# Designing a minibinder against ribosomal protein bL25

The site on large ribosomal subunit protein bL25 from Pseudomonadota poses a mixed chemical problem. Its strands expose hydrophobic side chains among polar and charged ones, and an arginine-bearing helix lies alongside. A binder must cover this surface while compensating for the water it strips from polar groups.

Target sequence: MSYELIAAKRVDLGTGASRRLRRAGKLPAVVYGAGKDAVSLELDHNTLYHAVKHADFHTSVLELVIDGQKEQVKVAAFQMHPYKQQVLHIDFARV

Starting design, an 88-residue minibinder: DEFFEDMIKIAKKYKSFKKIKKEFKKLAKEFNFKIILGIDYYLLFESENGEVLSIFFDEEYIFITLTDLKTGEREEYVVPVDYDDFDQ

Predicted starting complex, target first:
């Protein structure tokens, strides 16, 4: 299965910014690797929450669209809330 | 491993999110991890060996993940915490 994820670069990186993102239905993320700088991102929470339930999402090469620019990535790490239906944060590694 | 044992000790020793975050940065540097990003409730480090250490701070848990980018292998530690300063 091929996955495409829509992301935007975060502009508010201050303390508490993640809480504000979550209230807007977004989740914080990051992309790194392949000799390029790490970029802090935001994605739609519900889209990602449903995607992470598929086993092949965690092993597939994903298309990450950042402000209209595509990158190929894989999941490097992700954190689920232990008892809430919530993705807390996700890391993408560039392939 | 001494590194993760020391991280767990730090997380259990302090009730301050700010103090734990600072001590994690010190410890990671001592173990030759270079900080890449330290924003909000998140720390990201990289080793020379292609390992990435990502630490996410939640109000009740610290999530510590070590990922080998070449193999995709992950080690994850979840440490319960009780902060007195997390909300602000």
């Amino acid at each position: 299965m091929s996955y495409e994820l829509i992301a935007a670069k975060r502009v508010d990186l201050g303390t508490g910014a993640s809480r504000r993102l979550r209230r807007a239905g977004k989740l914080p993320a990051v992309v790194y690797g392949a000799g390029k700088d790490a970029v802090s991102l935001e994605l739609d929470h519900n889209t990602l929450y449903h995607a992470v339930k598929h086993a092949d999402f965690h092993t597939s090469v994903l298309e990450l669209v950042i402000d209209g620019q595509k990158e190929q990535v894989k999941v490097a790490a992700f954190q689920m809330h232990p008892y809430k239906q919530q993705v807390l944060h996700i890391d993408f590694a560039r392939v | 491993d001494e590194f993760f044992e020391d991280m767990i000790k730090i997380a259990k020793k302090y009730k301050s999110f700010k103090k734990i975050k600072k001590e994690f940065k010190k410890l990671a540097k001592e173990f030759n991890f270079k900080i890449i990003l330290g924003i909000d409730y998140y720390l990201l480090f990289e080793s020379e060996n292609g390992e990435v250490l990502s630490i996410f701070f939640d109000e009740e848990y610290i999530f510590i993940t070590l990922t080998d980018l070449k193999t995709g292998e992950r080690e994850e530690y979840v440490v319960p915490v009780d902060y007195d300063d997390f909300d602000q």

All structures and outcomes here come from computation, not experiment. Each candidate adds mutations to the running best, which is initially the starting design. Mutations always refer to the binder.

## 1. Y42F, F56Y and T65F

Predicted binding by the Y42F, F56Y and T65F variant trails that of the running best. On binder strand 2, F42 lacks the hydroxyl that bonded to target D91. Y56 adds a hydrogen bond to target R22, and F65 extends from target A77 to F78 and Q79. More contact brings no benefit here, though no single mutation can be blamed.

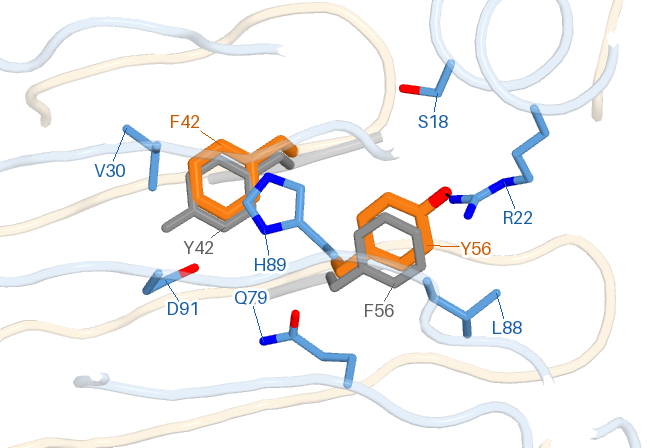
F56Y and Y42F near target R22, V30, H89 and D91, with old side chains gray, new ones orange and target residues blue. In every panel, a dashed line is a polar contact in that particular model; the text counts only contacts that most of the models share.

## 2. T67W, R74Y and E76F

When T67W, R74Y and E76F are introduced, the modelled complex is much weaker. On binder strand 4, W67 still meets target A76 but loses threonine's hydrogen bond to its backbone. Y74 gives up arginine's contact with that alanine, and F76, like the glutamate before it, finds no lasting partner.

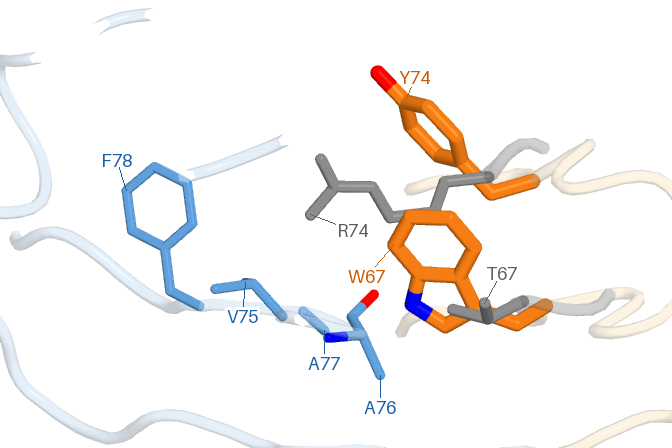
T67W and R74Y beside target V75, A76, A77 and F78.

## 3. Y42F, L44I and R74V

My guess is that Y42F, L44I and R74V greatly weaken binding. F42 loses target V30 and D91 while reaching P28. I44 adds target V30 to its Y32 contact, and the short V74 only grazes target A76. The cost cannot be divided among the three.

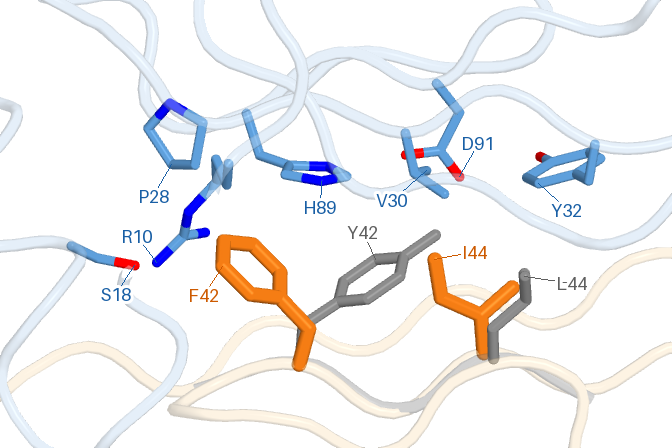
Y42F and L44I with target P28, V30, Y32, H89 and D91.

## 4. Y41L

Predicted binding by the Y41L variant resembles that of the running best. This loop tyrosine rests against target G16, whereas leucine only brushes target S18. The ring seems to contribute little in this arrangement.

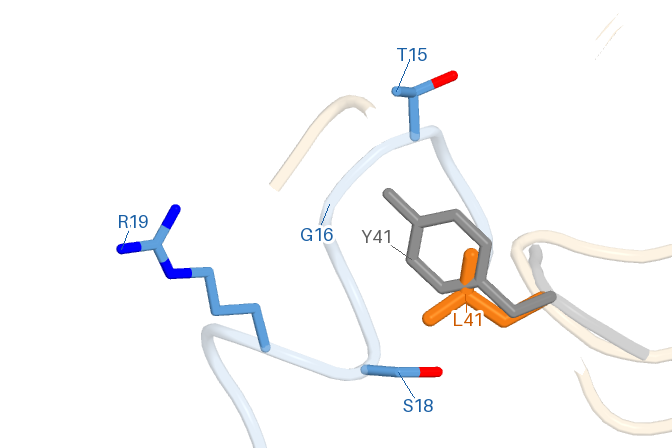
Y41L beside target T15, G16, S18 and R19.

## 5. T67W

When T67W is introduced alone, the predicted complex is much weaker. Tryptophan touches target A76 and A93, but the backbone hydrogen bond disappears and binder L69 leaves target Y32. The large ring probably crowds this spot, which could also account for candidate 2.

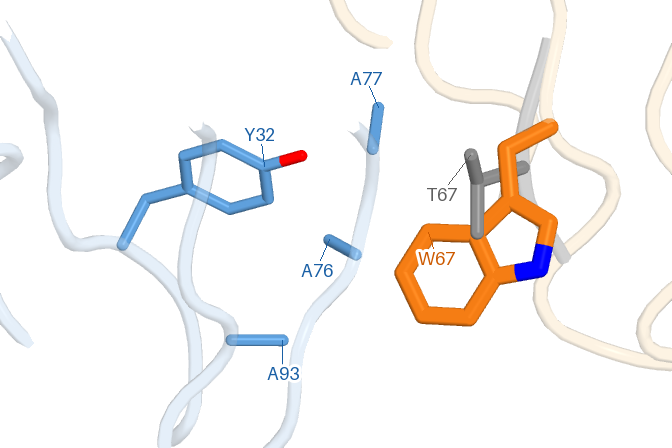
T67W among target Y32, A76, A77 and A93.

## 6. E76N

My guess is that E76N leaves binding essentially unchanged. Neither side chain at this strand 5 position holds a steady target contact, so removing the charge plausibly matters little.

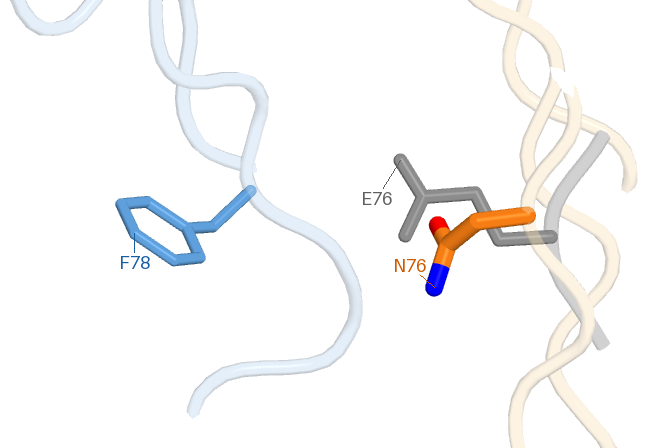
E76N near target F78.

## 7. V52E

Predicted binding by the V52E variant falls far behind that of the running best. V52, on binder strand 3, lies against target Y32. With glutamate, the complex cannot be modelled reliably. A likely cause is the expense of burying a carboxylate against an aromatic ring.

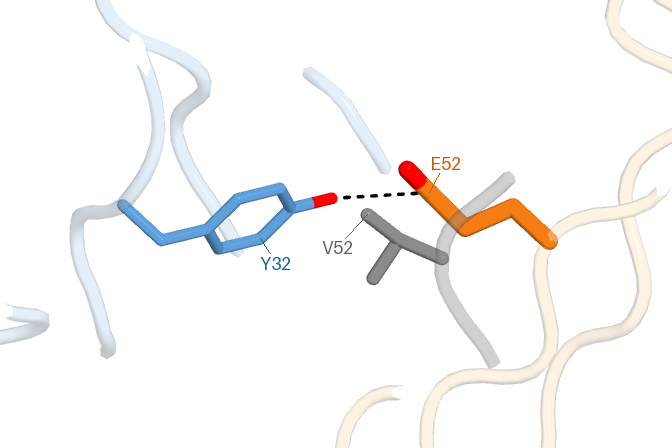
V52E next to target Y32.

## 8. D40G, L44V and E60D

When D40G, L44V and E60D are introduced, the modelled complex is about as tight as before. Glycine abandons the loop aspartate's salt bridge to target R10 and its hydrogen bonds to G16 and S18. V44 keeps target Y32, and D60 still bonds to target Y83. That polar network looks dispensable, although new contacts from binder I36 and Y41 may compensate.

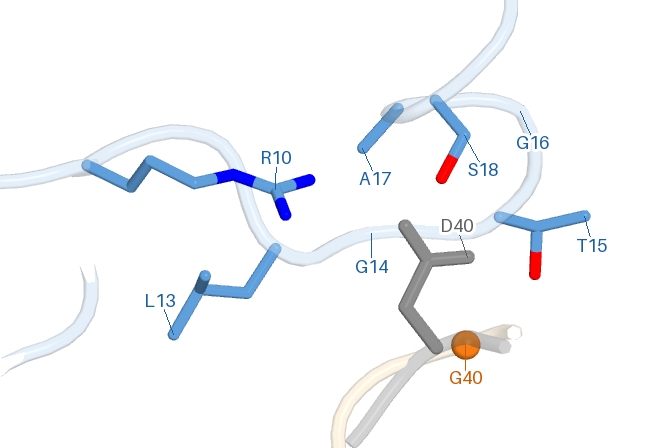
D40G beside target R10, G16 and S18.

## 9. L37S, F63M and F86E

My guess is that L37S, F63M and F86E sharply weaken binding. On strand 4, M63 retains target Q79 and L88 but trades P82 for H89. Position 37 makes only glancing target contact before and after, and position 86 makes no steady contact. Binder D40 also loses its bonds to target G16 and S18. Removing three large hydrophobic groups may disturb the binder's own fold.

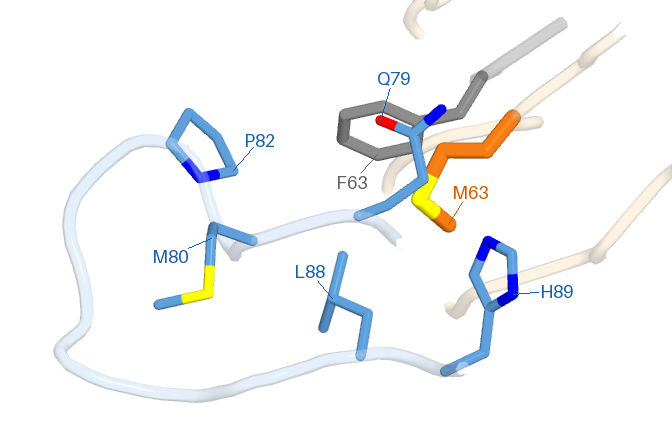
F63M with target Q79, P82, L88 and H89.

## 10. E60D

Predicted binding by the E60D variant resembles that of the running best. The shorter loop side chain loses its hydrogen bond to target Y83, and binder F63 slips off target P82. Neither contact appears essential.

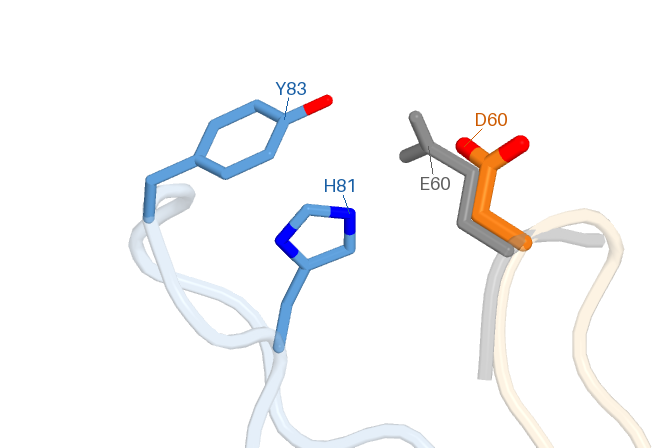
E60D near target H81 and Y83.

## 11. D40M, S54H and Y61R

When D40M, S54H and Y61R are introduced, the predicted complex is far weaker. They replace the binder's polar link to target R10, G16 and S18, a small serine bonded to target D91, and a ring against target P82. No trustworthy arrangement emerges, so the cause remains open.

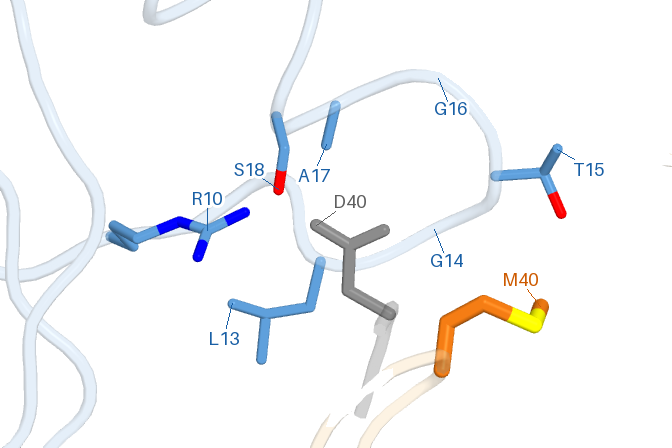
D40M beside target R10, G16 and S18.

## 12. L44D

My guess is that L44D severely weakens binding. Leucine on strand 2 covers target Y32, while aspartate leaves the binder without a dependable placement. As with V52E, charge seems ill suited to this patch, and the nearby target D91 may add repulsion.

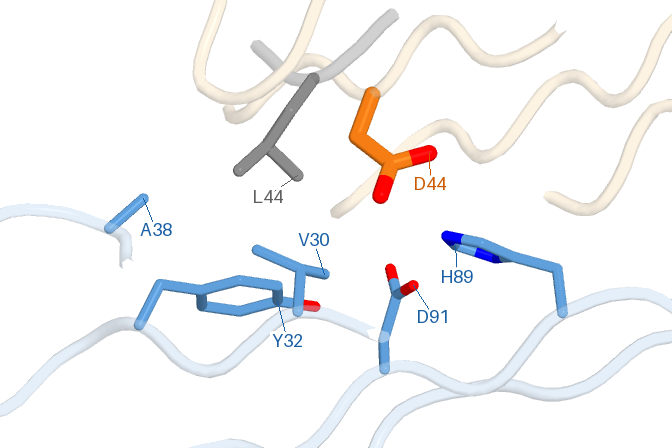
L44D near target V30, Y32 and D91.

## 13. T67I

Predicted binding by the T67I variant surpasses that of the running best, and the mutation is carried forward. Isoleucine keeps contact with target A76 but cannot hydrogen-bond to its backbone. Elsewhere, binder Y41 engages target R10 and L13 as binder D40 gives up its salt bridge and backbone bonds.

Isoleucine is branched like threonine but more hydrophobic, which may suit the target's alanines. Since both isoleucine and tryptophan lose the hydrogen bond, bulk is the likelier explanation for candidate 5.

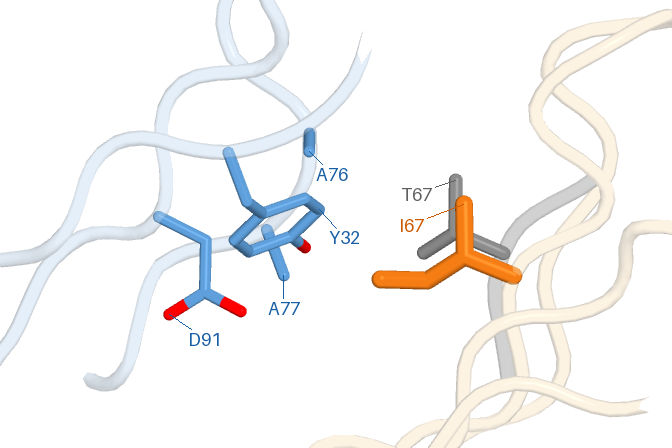
T67I with target Y32, A76, A77 and D91.

## 14. Y61F

When Y61F is introduced, the modelled complex is about the same in strength. The strand 4 ring stays against target P82 and adds Y83, suggesting that the hydroxyl is unnecessary.

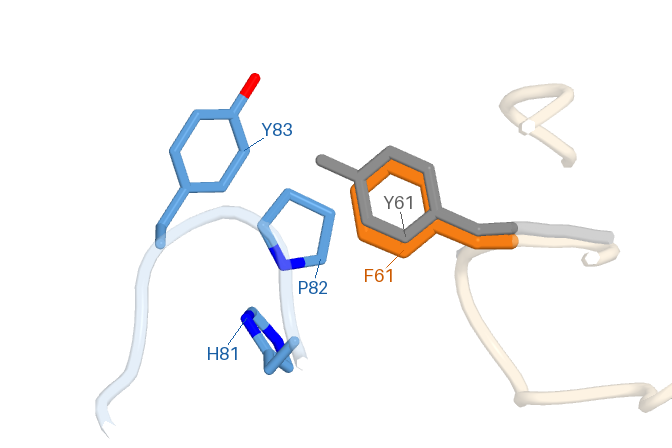
Y61F beside target H81, P82 and Y83.

## 15. D40A, Y42L and D87F

My guess is that D40A, Y42L and D87F strengthen binding, and all three join T67I in the running best. A40 preserves the aspartate's contact with target G14. L42 keeps target V30 and H89 while surrendering the hydrogen bond to D91. In a binder loop, F87 settles against target T15, G16 and R19, where aspartate only skimmed T15 and R19.

A ring can cover a helix's glycine and the nonpolar stem of an arginine, so F87 is an appealing explanation. Its contribution is not isolated, however.

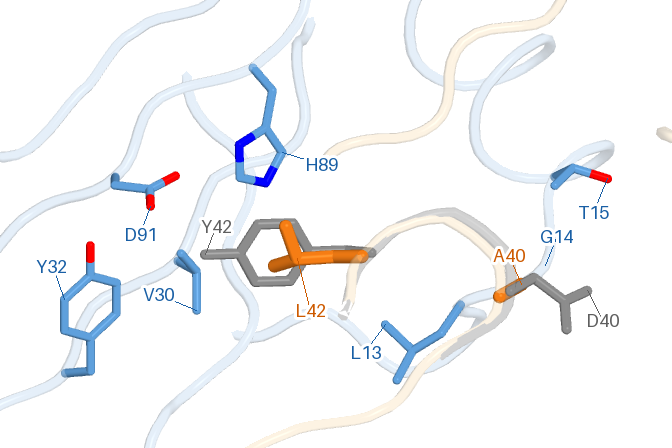
Y42L and D40A with target G14, V30, H89 and D91.

## 16. L42N

Predicted binding by the L42N variant trails that of the running best. Asparagine keeps target V30 and H89 and even hydrogen-bonds to the histidine, while binder Y41 loses its bond to target R10. The new bond probably fails to repay the cost of placing an amide against valine.

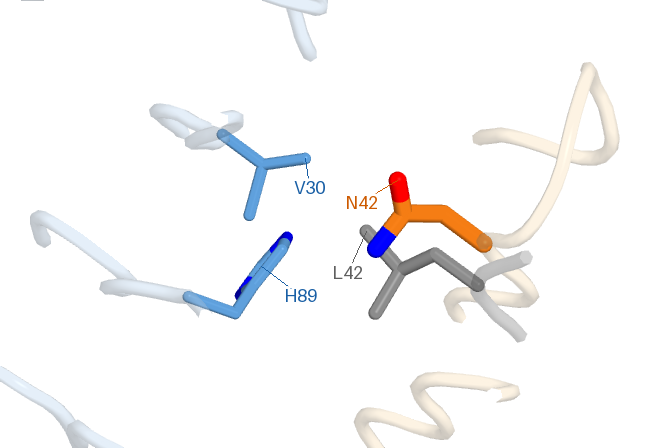
L42N beside target V30 and H89.

## 17. L42N, Y61F and R74K

When L42N, Y61F and R74K are introduced, the predicted complex is weaker. N42 again bonds to target H89, and F61 stays on target P82. K74 loses arginine's hydrogen bond to the target A76 backbone. L42N is unfavorable alone and may be enough to explain the result.

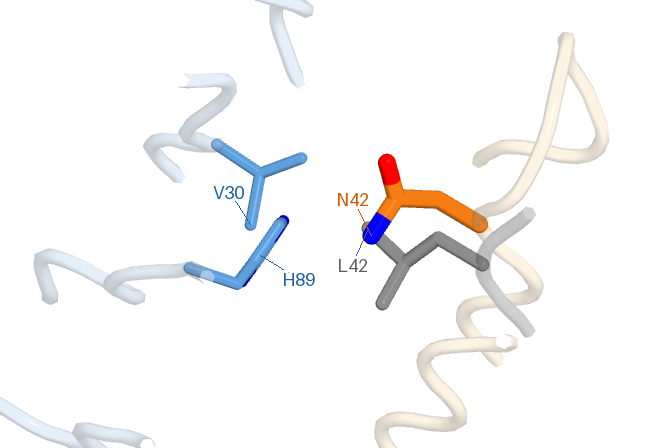
L42N with target V30 and H89.

## 18. A40V, L44W and E60Q

My guess is that A40V, L44W and E60Q greatly weaken binding. Beforehand, A40 touches target G14, L44 covers target V30 and Y32, and E60 lightly meets target H81 and Y83. Afterward, the binder's position is uncertain. Crowding by tryptophan is plausible but untested on its own.

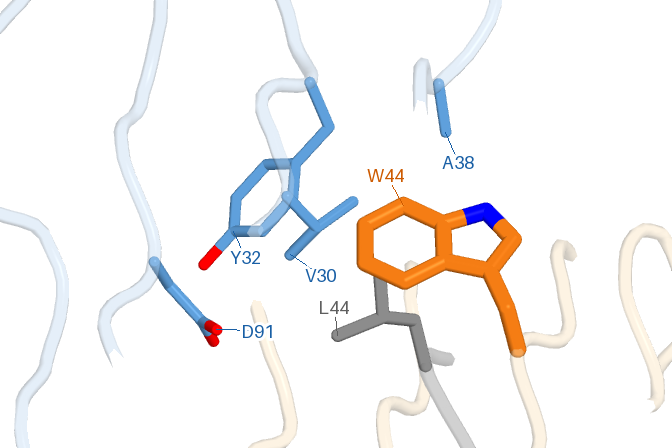
L44W near target V30, Y32, A38 and D91.

## 19. L37V, L44F and E76I

Predicted binding by the L37V, L44F and E76I variant lags far behind that of the running best. L37 contacts target A38, L44 covers target V30 and Y32, and E76 grazes target F78 and Q79. The variant yields no convincing complex. A ring at 44 is again suspect, though it again has company.

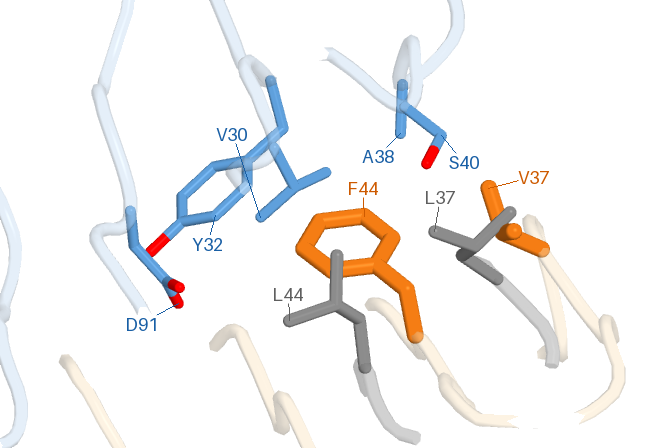
L44F and L37V with target V30, Y32, A38 and S40.

## The resulting design

The best design overall is candidate 15, carrying D40A, Y42L, T67I and D87F. It is predicted to bind far better than the starting design, with a confidently modelled interface.

Final sequence: DEFFEDMIKIAKKYKSFKKIKKEFKKLAKEFNFKIILGIAYLLLFESENGEVLSIFFDEEYIFITLIDLKTGEREEYVVPVDYDDFFQ

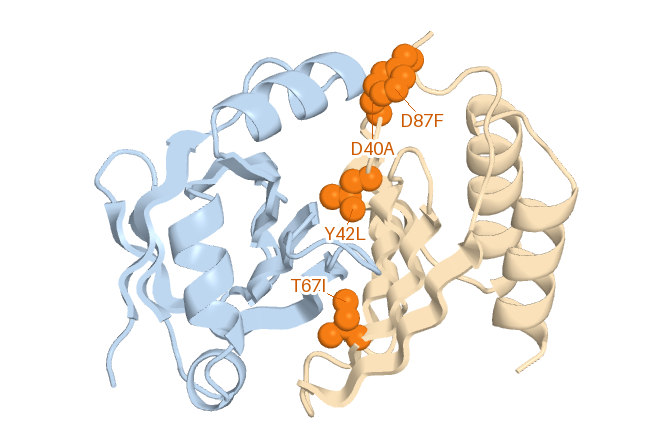
The whole final complex, with the target pale blue, the binder pale orange and side chains that differ from the start as orange spheres.

## What this target wants

The predictions favor moderately sized hydrophobic side chains over the target's strands: binder L42, L44 and V52 against target V30 and Y32, and I67 against target A76 and A77. Binder F56 and F63 cover target Q79 and L88, while either tyrosine or phenylalanine at 61 serves target P82. Binder S54 and R74 supply hydrogen bonds to target D91 and the A76 backbone, though neither is tested alone.

Around the target's helix and its preceding loop, the favored design places a small residue at binder position 40, Y41 against target R10 and L13, and F87 across target T15, G16 and R19. Binder positions 60 and 76 tolerate modest polar substitutions.

The predictions argue against carboxylates at binder positions 44 and 52, asparagine at 42, tryptophan at 67 and, less certainly, aromatic rings at 44. Overall, they favor well-fitted nonpolar contact, even at the price of a hydrogen bond.